The target is an anti-sigma factor antagonist from Streptomyces.

Target sequence: MTNTLHVTVQHPSARATVVTVTGDVDLHTASILRAHVLPVLEEAGPHLVLDLAQTDFFDSTGLSTLLGLLHAAQQAGGSLSLAGVPDRLMGMITLTGISQLLPVHATVADALADQTPDEPTGNACTGTETSP

Starting minibinder: SEARRRLIKALRQGVAWDKAMVETHKQAQRNVAAATREAKRAGAPKSEVRYYIGLHRDLKSAEKGYRVELAEYKRRLREAL

A model of the two together, with the target as the first chain:
Amino acid sequence: MTNTLHVTVQHPSARATVVTVTGDVDLHTASILRAHVLPVLEEAGPHLVLDLAQTDFFDSTGLSTLLGLLHAAQQAGGSLSLAGVPDRLMGMITLTGISQLLPVHATVADALADQTPDEPTGNACTGTETSP
Amino acid sequence: SEARRRLIKALRQGVAWDKAMVETHKQAQRNVAAATREAKRAGAPKSEVRYYIGLHRDLKSAEKGYRVELAEYKRRLREAL
């Protein structure tokens, strides 16, 4: 039985995994979040986006849980990004300086664009961005 | 043995996990302390300053818990090695 937290997993592309979180992340629900996300990280070891647009509440336990998930992603050789971060969590992330460790994006689309690996060529994109 | 190797691997993961958690929570505490001082200087509402102070205390409590757990993982690892 789930409590007040619901998690869904989507694969918008072959190399991108988006985990959508609905509800509150606190002392009661943090283990449920970990239980859903850790297997995704272990199985794919990939770049993961947490879509938090449908969450309303985070406390310090929720923040600690996100830090632990970031660590797990780094151990798997991947990354963890956040999208749609609610104001309360954004305040905590900004206040603590965790945004340097835990990338935050306004939308899932922005997060997915950031994690897309570059082509093997070193100047396909940069060669056209010369400014006066 | 294989069972011992699996135990050692799990204990090393616990050590690595808790070391990272301690370090991250220490840095977060420093950043919150700095933000609290800035908010006071800027005349932020008392409720906002109180929230920052509470967050700092929660982060400190969490760090302490991870430090205790880390010490226990290190002890168990030494025994298993």

All structures and binding effects described here come from computation, not measurement.

Q: If T24E and V32P were adopted in the starting binder, our template, would they be worth keeping?

A: Not especially; predicted binding barely changes. Both lie in binder helix 1, where proline could strain the backbone. Neither design finds a reliable placement on the target, so no contacts can be compared.

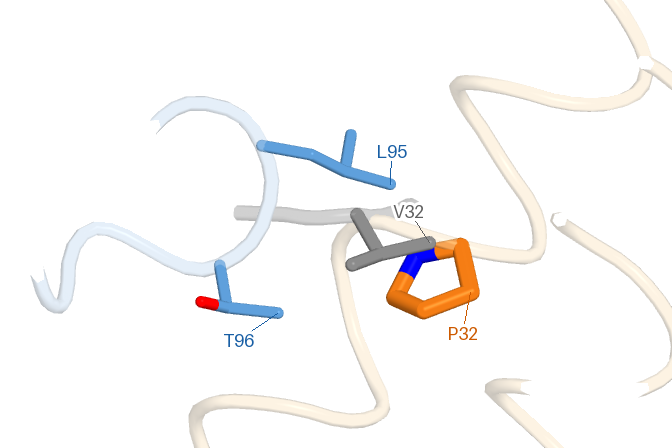
V32P near target L95 and T96, with the old side chain gray, the new one orange and target residues blue. Only one of the repeated predictions is pictured each time, with dashes for its possible hydrogen bonds; the description keeps to bonds found in a majority of the models.

Q: Could you tell me whether the N31L variant loses or gains affinity relative to the template?

A: Neither, by prediction. Trading a polar amide for leucine in helix 1 leaves the binding mode just as uncertain.

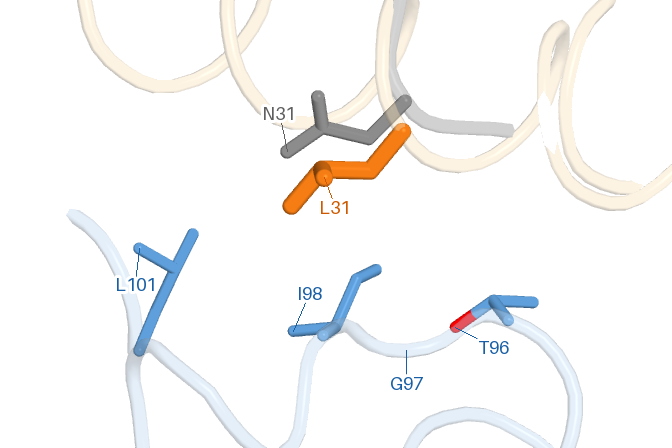
N31L near target T96, G97, I98 and L101, with the old binder laid onto the new pose.

Q: Does the W17E variant show enhanced affinity over the template?

A: Yes, predicted affinity is greatly enhanced. The binder now takes a defined position, with E17 in helix 1 brushing target A72 and Q75. Such light contact hardly explains the gain, so the bulky tryptophan may have obstructed docking. W17E enters the template.

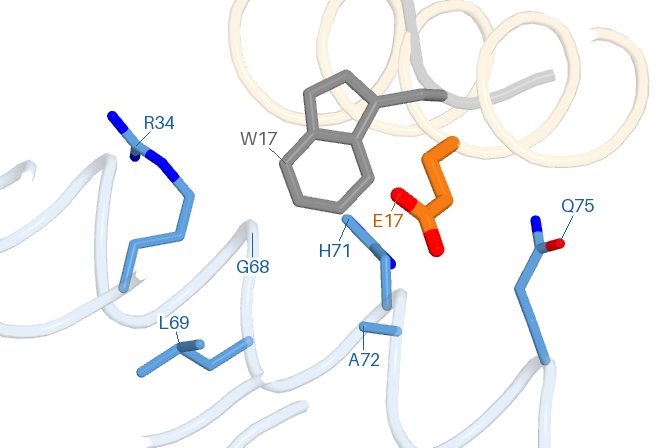
W17E beside target H71, A72 and Q75.

Q: I'm deciding whether to order the variant with A35H and Y52K. Does it bind better or worse than the template?

A: Better; predicted binding improves. Binder positions 35 in helix 1 and 52 in helix 2 rest against target L95 both before and after. Histidine offers more surface than alanine, and lysine's hydrocarbon stem can lie along a leucine, but the contacts do not show which edit helps. Both are carried forward.

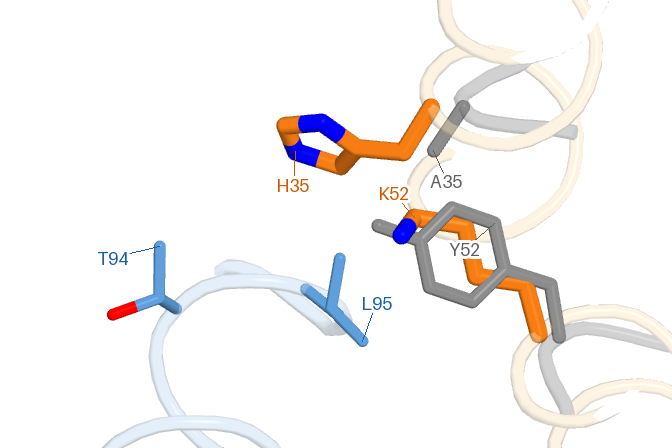
A35H and Y52K beside target T94 and L95.

Q: Would H35T be worth keeping for binding purposes?

A: Not especially; computed binding barely changes. The shorter threonine only grazes target L95, and binder V32 loses its backbone hydrogen bond to that residue. Neither close contact seems essential here. The template keeps H35.

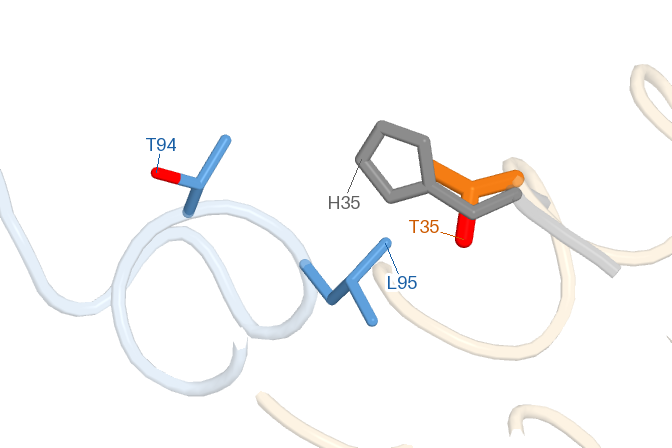
H35T beside target T94 and L95.

Q: Does the L59A variant lose or gain affinity relative to the template?

A: It is predicted to lose affinity. L59, in binder helix 2, lightly touches target L63 and T96, while alanine makes no lasting contact. The leucine may fill the edge of this largely nonpolar patch or support the binder's own helices, and it stays.

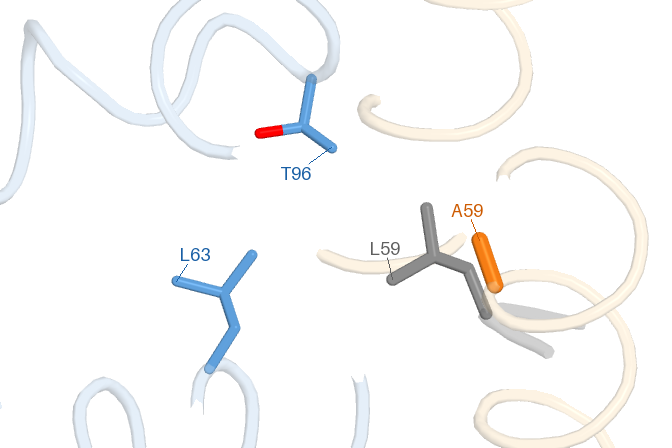
L59A near target L63 and T96.

Q: Do Y51D and L55D together enhance affinity?

A: No, predicted affinity is greatly diminished. In the template's helix 2, Y51 lies against target L95, and L55 against M92 and L95. With the aspartates, the binder no longer docks reliably. Burying charges against these greasy side chains is probably costly, though the blame cannot be divided. Both edits are dropped.

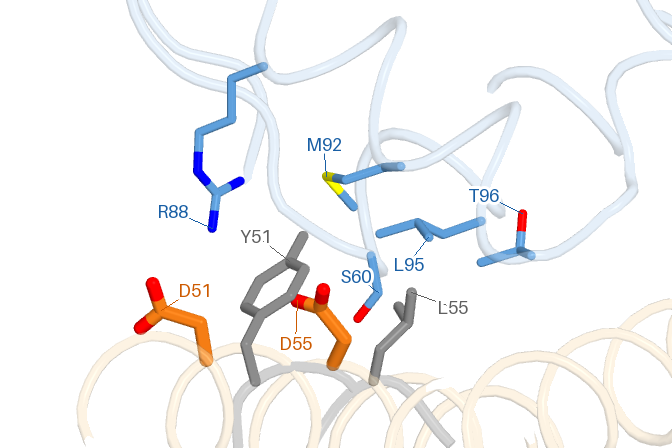
Y51D and L55D near target M92, L95 and T96.

Q: Would the variant with E17I and A20V bind better or worse than the template?

A: Neither; the prediction is about the same. Binder E17 now sits against target Q75, and isoleucine adds contact with A72. Position 20, a turn along helix 1, meets target H71 as either alanine or valine. The extra nonpolar surface brings no net benefit and is not kept, but it suggests that position 17 does not need a charge.

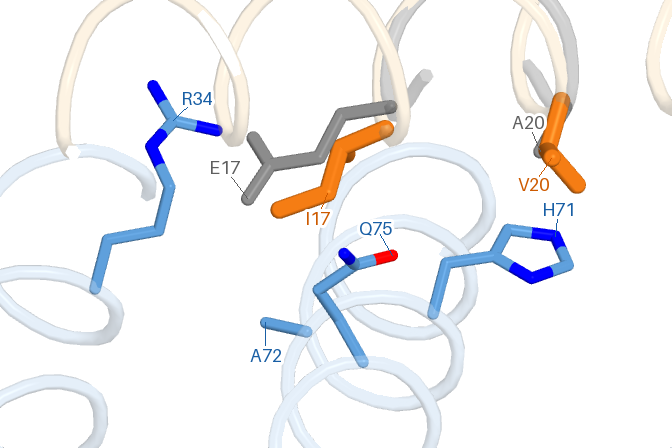
E17I and A20V beside target H71, A72 and Q75.

Q: If H35A and L55F were adopted, would they be worth keeping?

A: Not especially; modelled binding barely changes. Binder F55 retains leucine's contacts with target M92 and L95 and extends to S60, L63 and T96. Meanwhile, A35 only skims L95, and that target residue loses both its contact with binder Y51 and its backbone hydrogen bond with V32. Gains and losses may cancel, and the template stands.

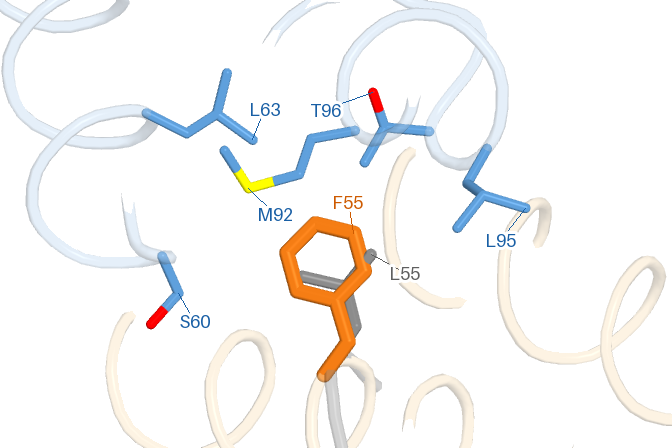
L55F among target S60, L63, M92, L95 and T96.

Q: Can you tell me whether Q13V loses or gains affinity?

A: Neither gain nor loss is predicted. In binder helix 1, valine settles against target Q75, which glutamine only brushed. Nonpolar contact with this polar side chain apparently offers little, so Q13 remains.

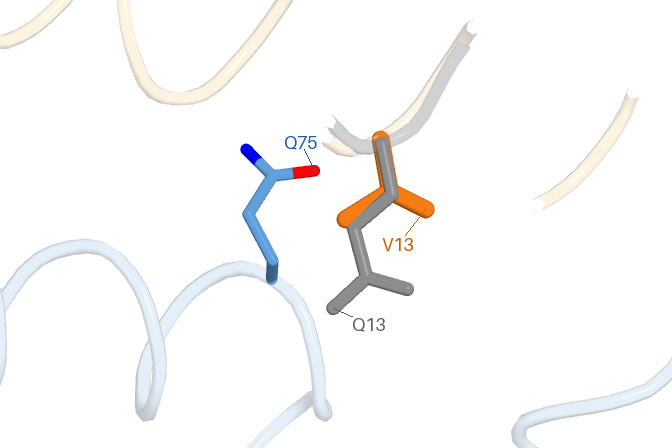
Q13V beside target Q75, with the old binder laid onto the new pose.

Q: Does the A28I variant show enhanced affinity over the template?

A: No, predicted affinity is comparable. Both residues lean on target T96 from binder helix 1, but with isoleucine the backbone hydrogen bond between binder V32 and target L95 disappears. The larger side chain may nudge the helix away, offsetting its added surface. A28 stays.

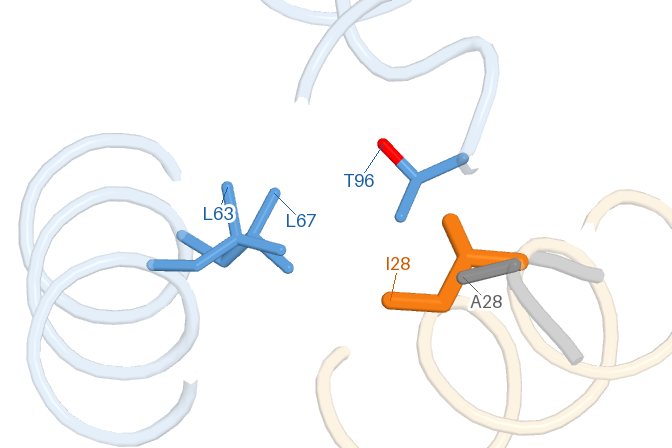
A28I near target L63, L67 and T96.

Q: If I ordered the A62P variant, would it bind better or worse?

A: Worse; predicted binding drops. Position 62 in binder helix 2 grazes target S64 either way, and the losses appear elsewhere. Binder D58 gives up its hydrogen bond and packing with target S60, and binder A20 no longer rests on target H71. Proline cannot donate a backbone hydrogen bond, so it probably distorts the helix. The edit is discarded.

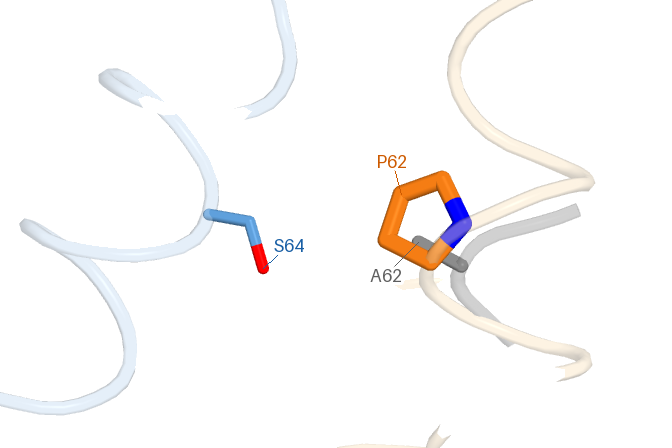
A62P near target S64.

Q: Would H35N with L59V be worth adopting?

A: No, predicted binding declines. Binder N35 still sits against target L95, while V59 keeps a faint contact with target T96 but no longer reaches L63. Since L59A hurt on its own and H35T did not, shortening L59 is the likelier cause, although this pair cannot prove it. Neither edit is kept.

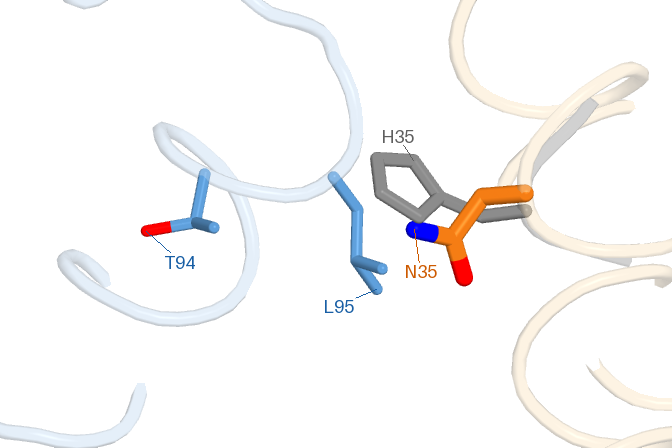
H35N beside target T94 and L95.

Q: Does the variant with E17Q and E23K lose or gain affinity relative to the template?

A: It is predicted to gain affinity. Where binder E17 simply lay against target Q75, Q17 hydrogen-bonds to that residue and to the backbone of G68 and A72, and also rests on H71. An amide can donate hydrogen bonds to backbone carbonyls, which a charged glutamate cannot. Position 23, also in helix 1, has no persistent target contact before or after. E17Q is thus the more plausible contributor, though the charge reversal may matter too. Both join the template.

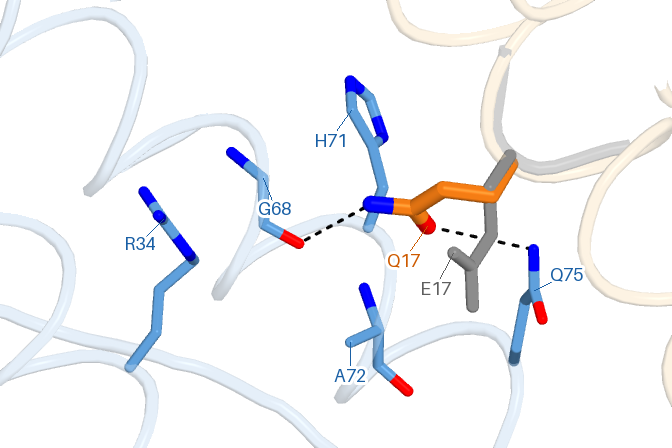
E17Q among target G68, H71, A72 and Q75.

Q: Does Y51I enhance affinity over the template?

A: No, computed affinity is comparable. Isoleucine in binder helix 2 gives up tyrosine's contact with target L95 at no evident cost. That contact looks dispensable, which casts more suspicion on L55D in the earlier aspartate pair. Y51 is retained.

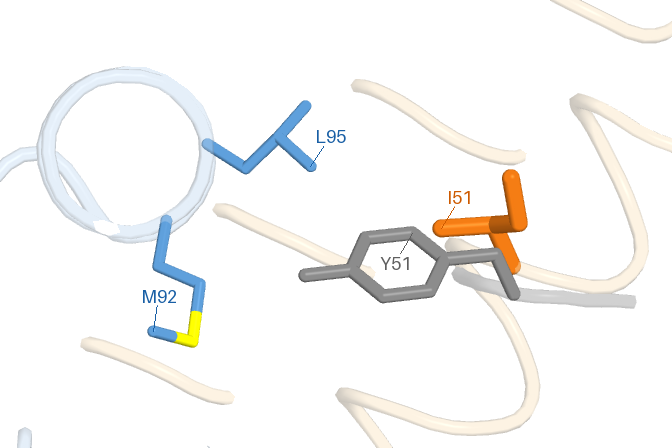
Y51I near target M92 and L95.

Q: I'm weighing the variant with T24V and L55A. Does it bind better or worse than the template?

A: Much worse; predicted binding drops sharply, and the docking becomes uncertain. Binder T24 lies against target L67 and hydrogen-bonds to H71, whereas valine has a similar shape but no hydroxyl. Alanine removes most of the side chain that binder L55 sets against target M92 and L95. Either loss could be responsible, and both edits are dropped.

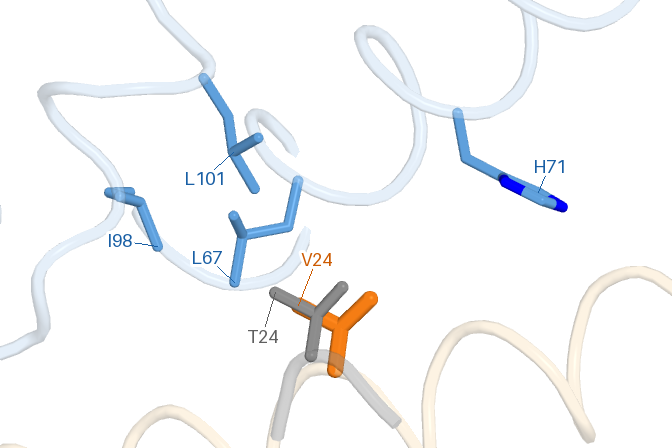
T24V near target L67, H71, I98 and L101.

Q: If Q13E and L55F were adopted, would they be worth keeping?

A: Not especially; predicted binding barely changes. Binder Q13 has a backbone-mediated hydrogen bond with target Q75 in this template, while E13 makes only slight contact. Binder F55 again spreads across target S60, L63, M92, L95 and T96, and binder Y51 again loses touch with L95. The ring seems to trade one contact for others, so the template is unchanged.

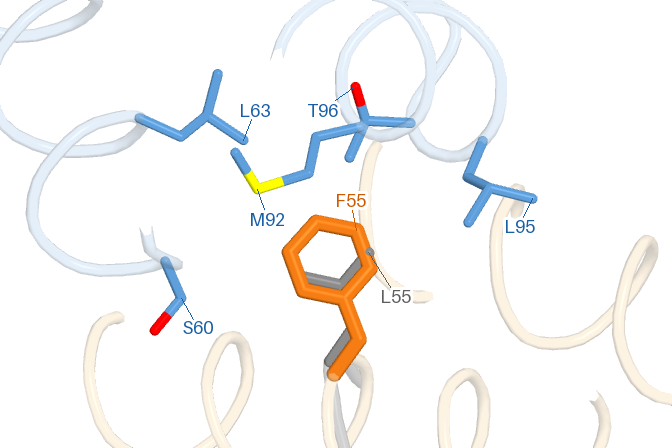
L55F among target S60, L63, M92, L95 and T96.

The best design overall carries W17Q, E23K, A35H and Y52K. It has a confidently modelled interface and is predicted to bind far better than the starting binder.

Final sequence: SEARRRLIKALRQGVAQDKAMVKTHKQAQRNVAAHTREAKRAGAPKSEVRYKIGLHRDLKSAEKGYRVELAEYKRRLREAL

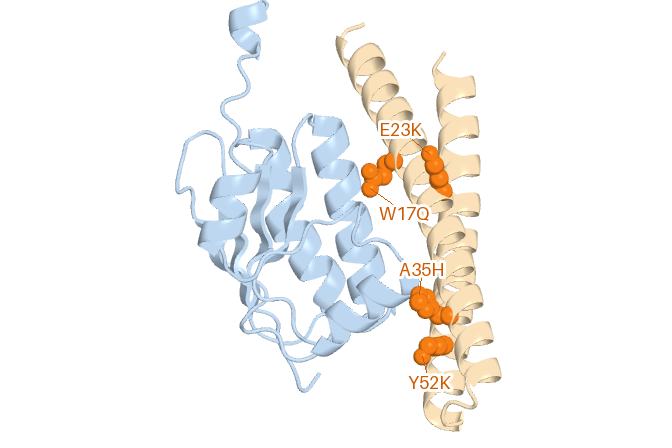
The whole final complex, with the target pale blue, the binder pale orange and side chains that differ from the start as orange spheres.

The predictions favor a binder that covers two neighboring regions of this target. Along the target helix bearing S64, L67, G68, H71, A72 and Q75, they favor polar and nonpolar groups together. Binder position 17 does best in the design with glutamine, whose amide reaches both the target backbone and Q75. Binder T24 and H25 hydrogen-bond to target H71 and S64, while A20 and M21 supply nonpolar contact. Nearby, binder D58 hydrogen-bonds to target S60.

Around target M92, L95 and T96, the predictions favor a large hydrophobic side chain at binder position 55, either leucine or phenylalanine, with leucine at 59. Binder A28, N31, V32, H35, Y51 and K52 surround this patch, with N31 and V32 hydrogen-bonding to the target backbone. Positions 28, 35 and 51 tolerate some substitution, as does 13 in the other region.

The predictions argue against tryptophan at binder position 17, proline at 62 and a shortened side chain at 59. On the evidence of paired edits, they also disfavor aspartates at 51 and 55, and losing the T24 hydroxyl along with the bulk of L55. Added nonpolar contact at 13 or 28 brings no predicted gain.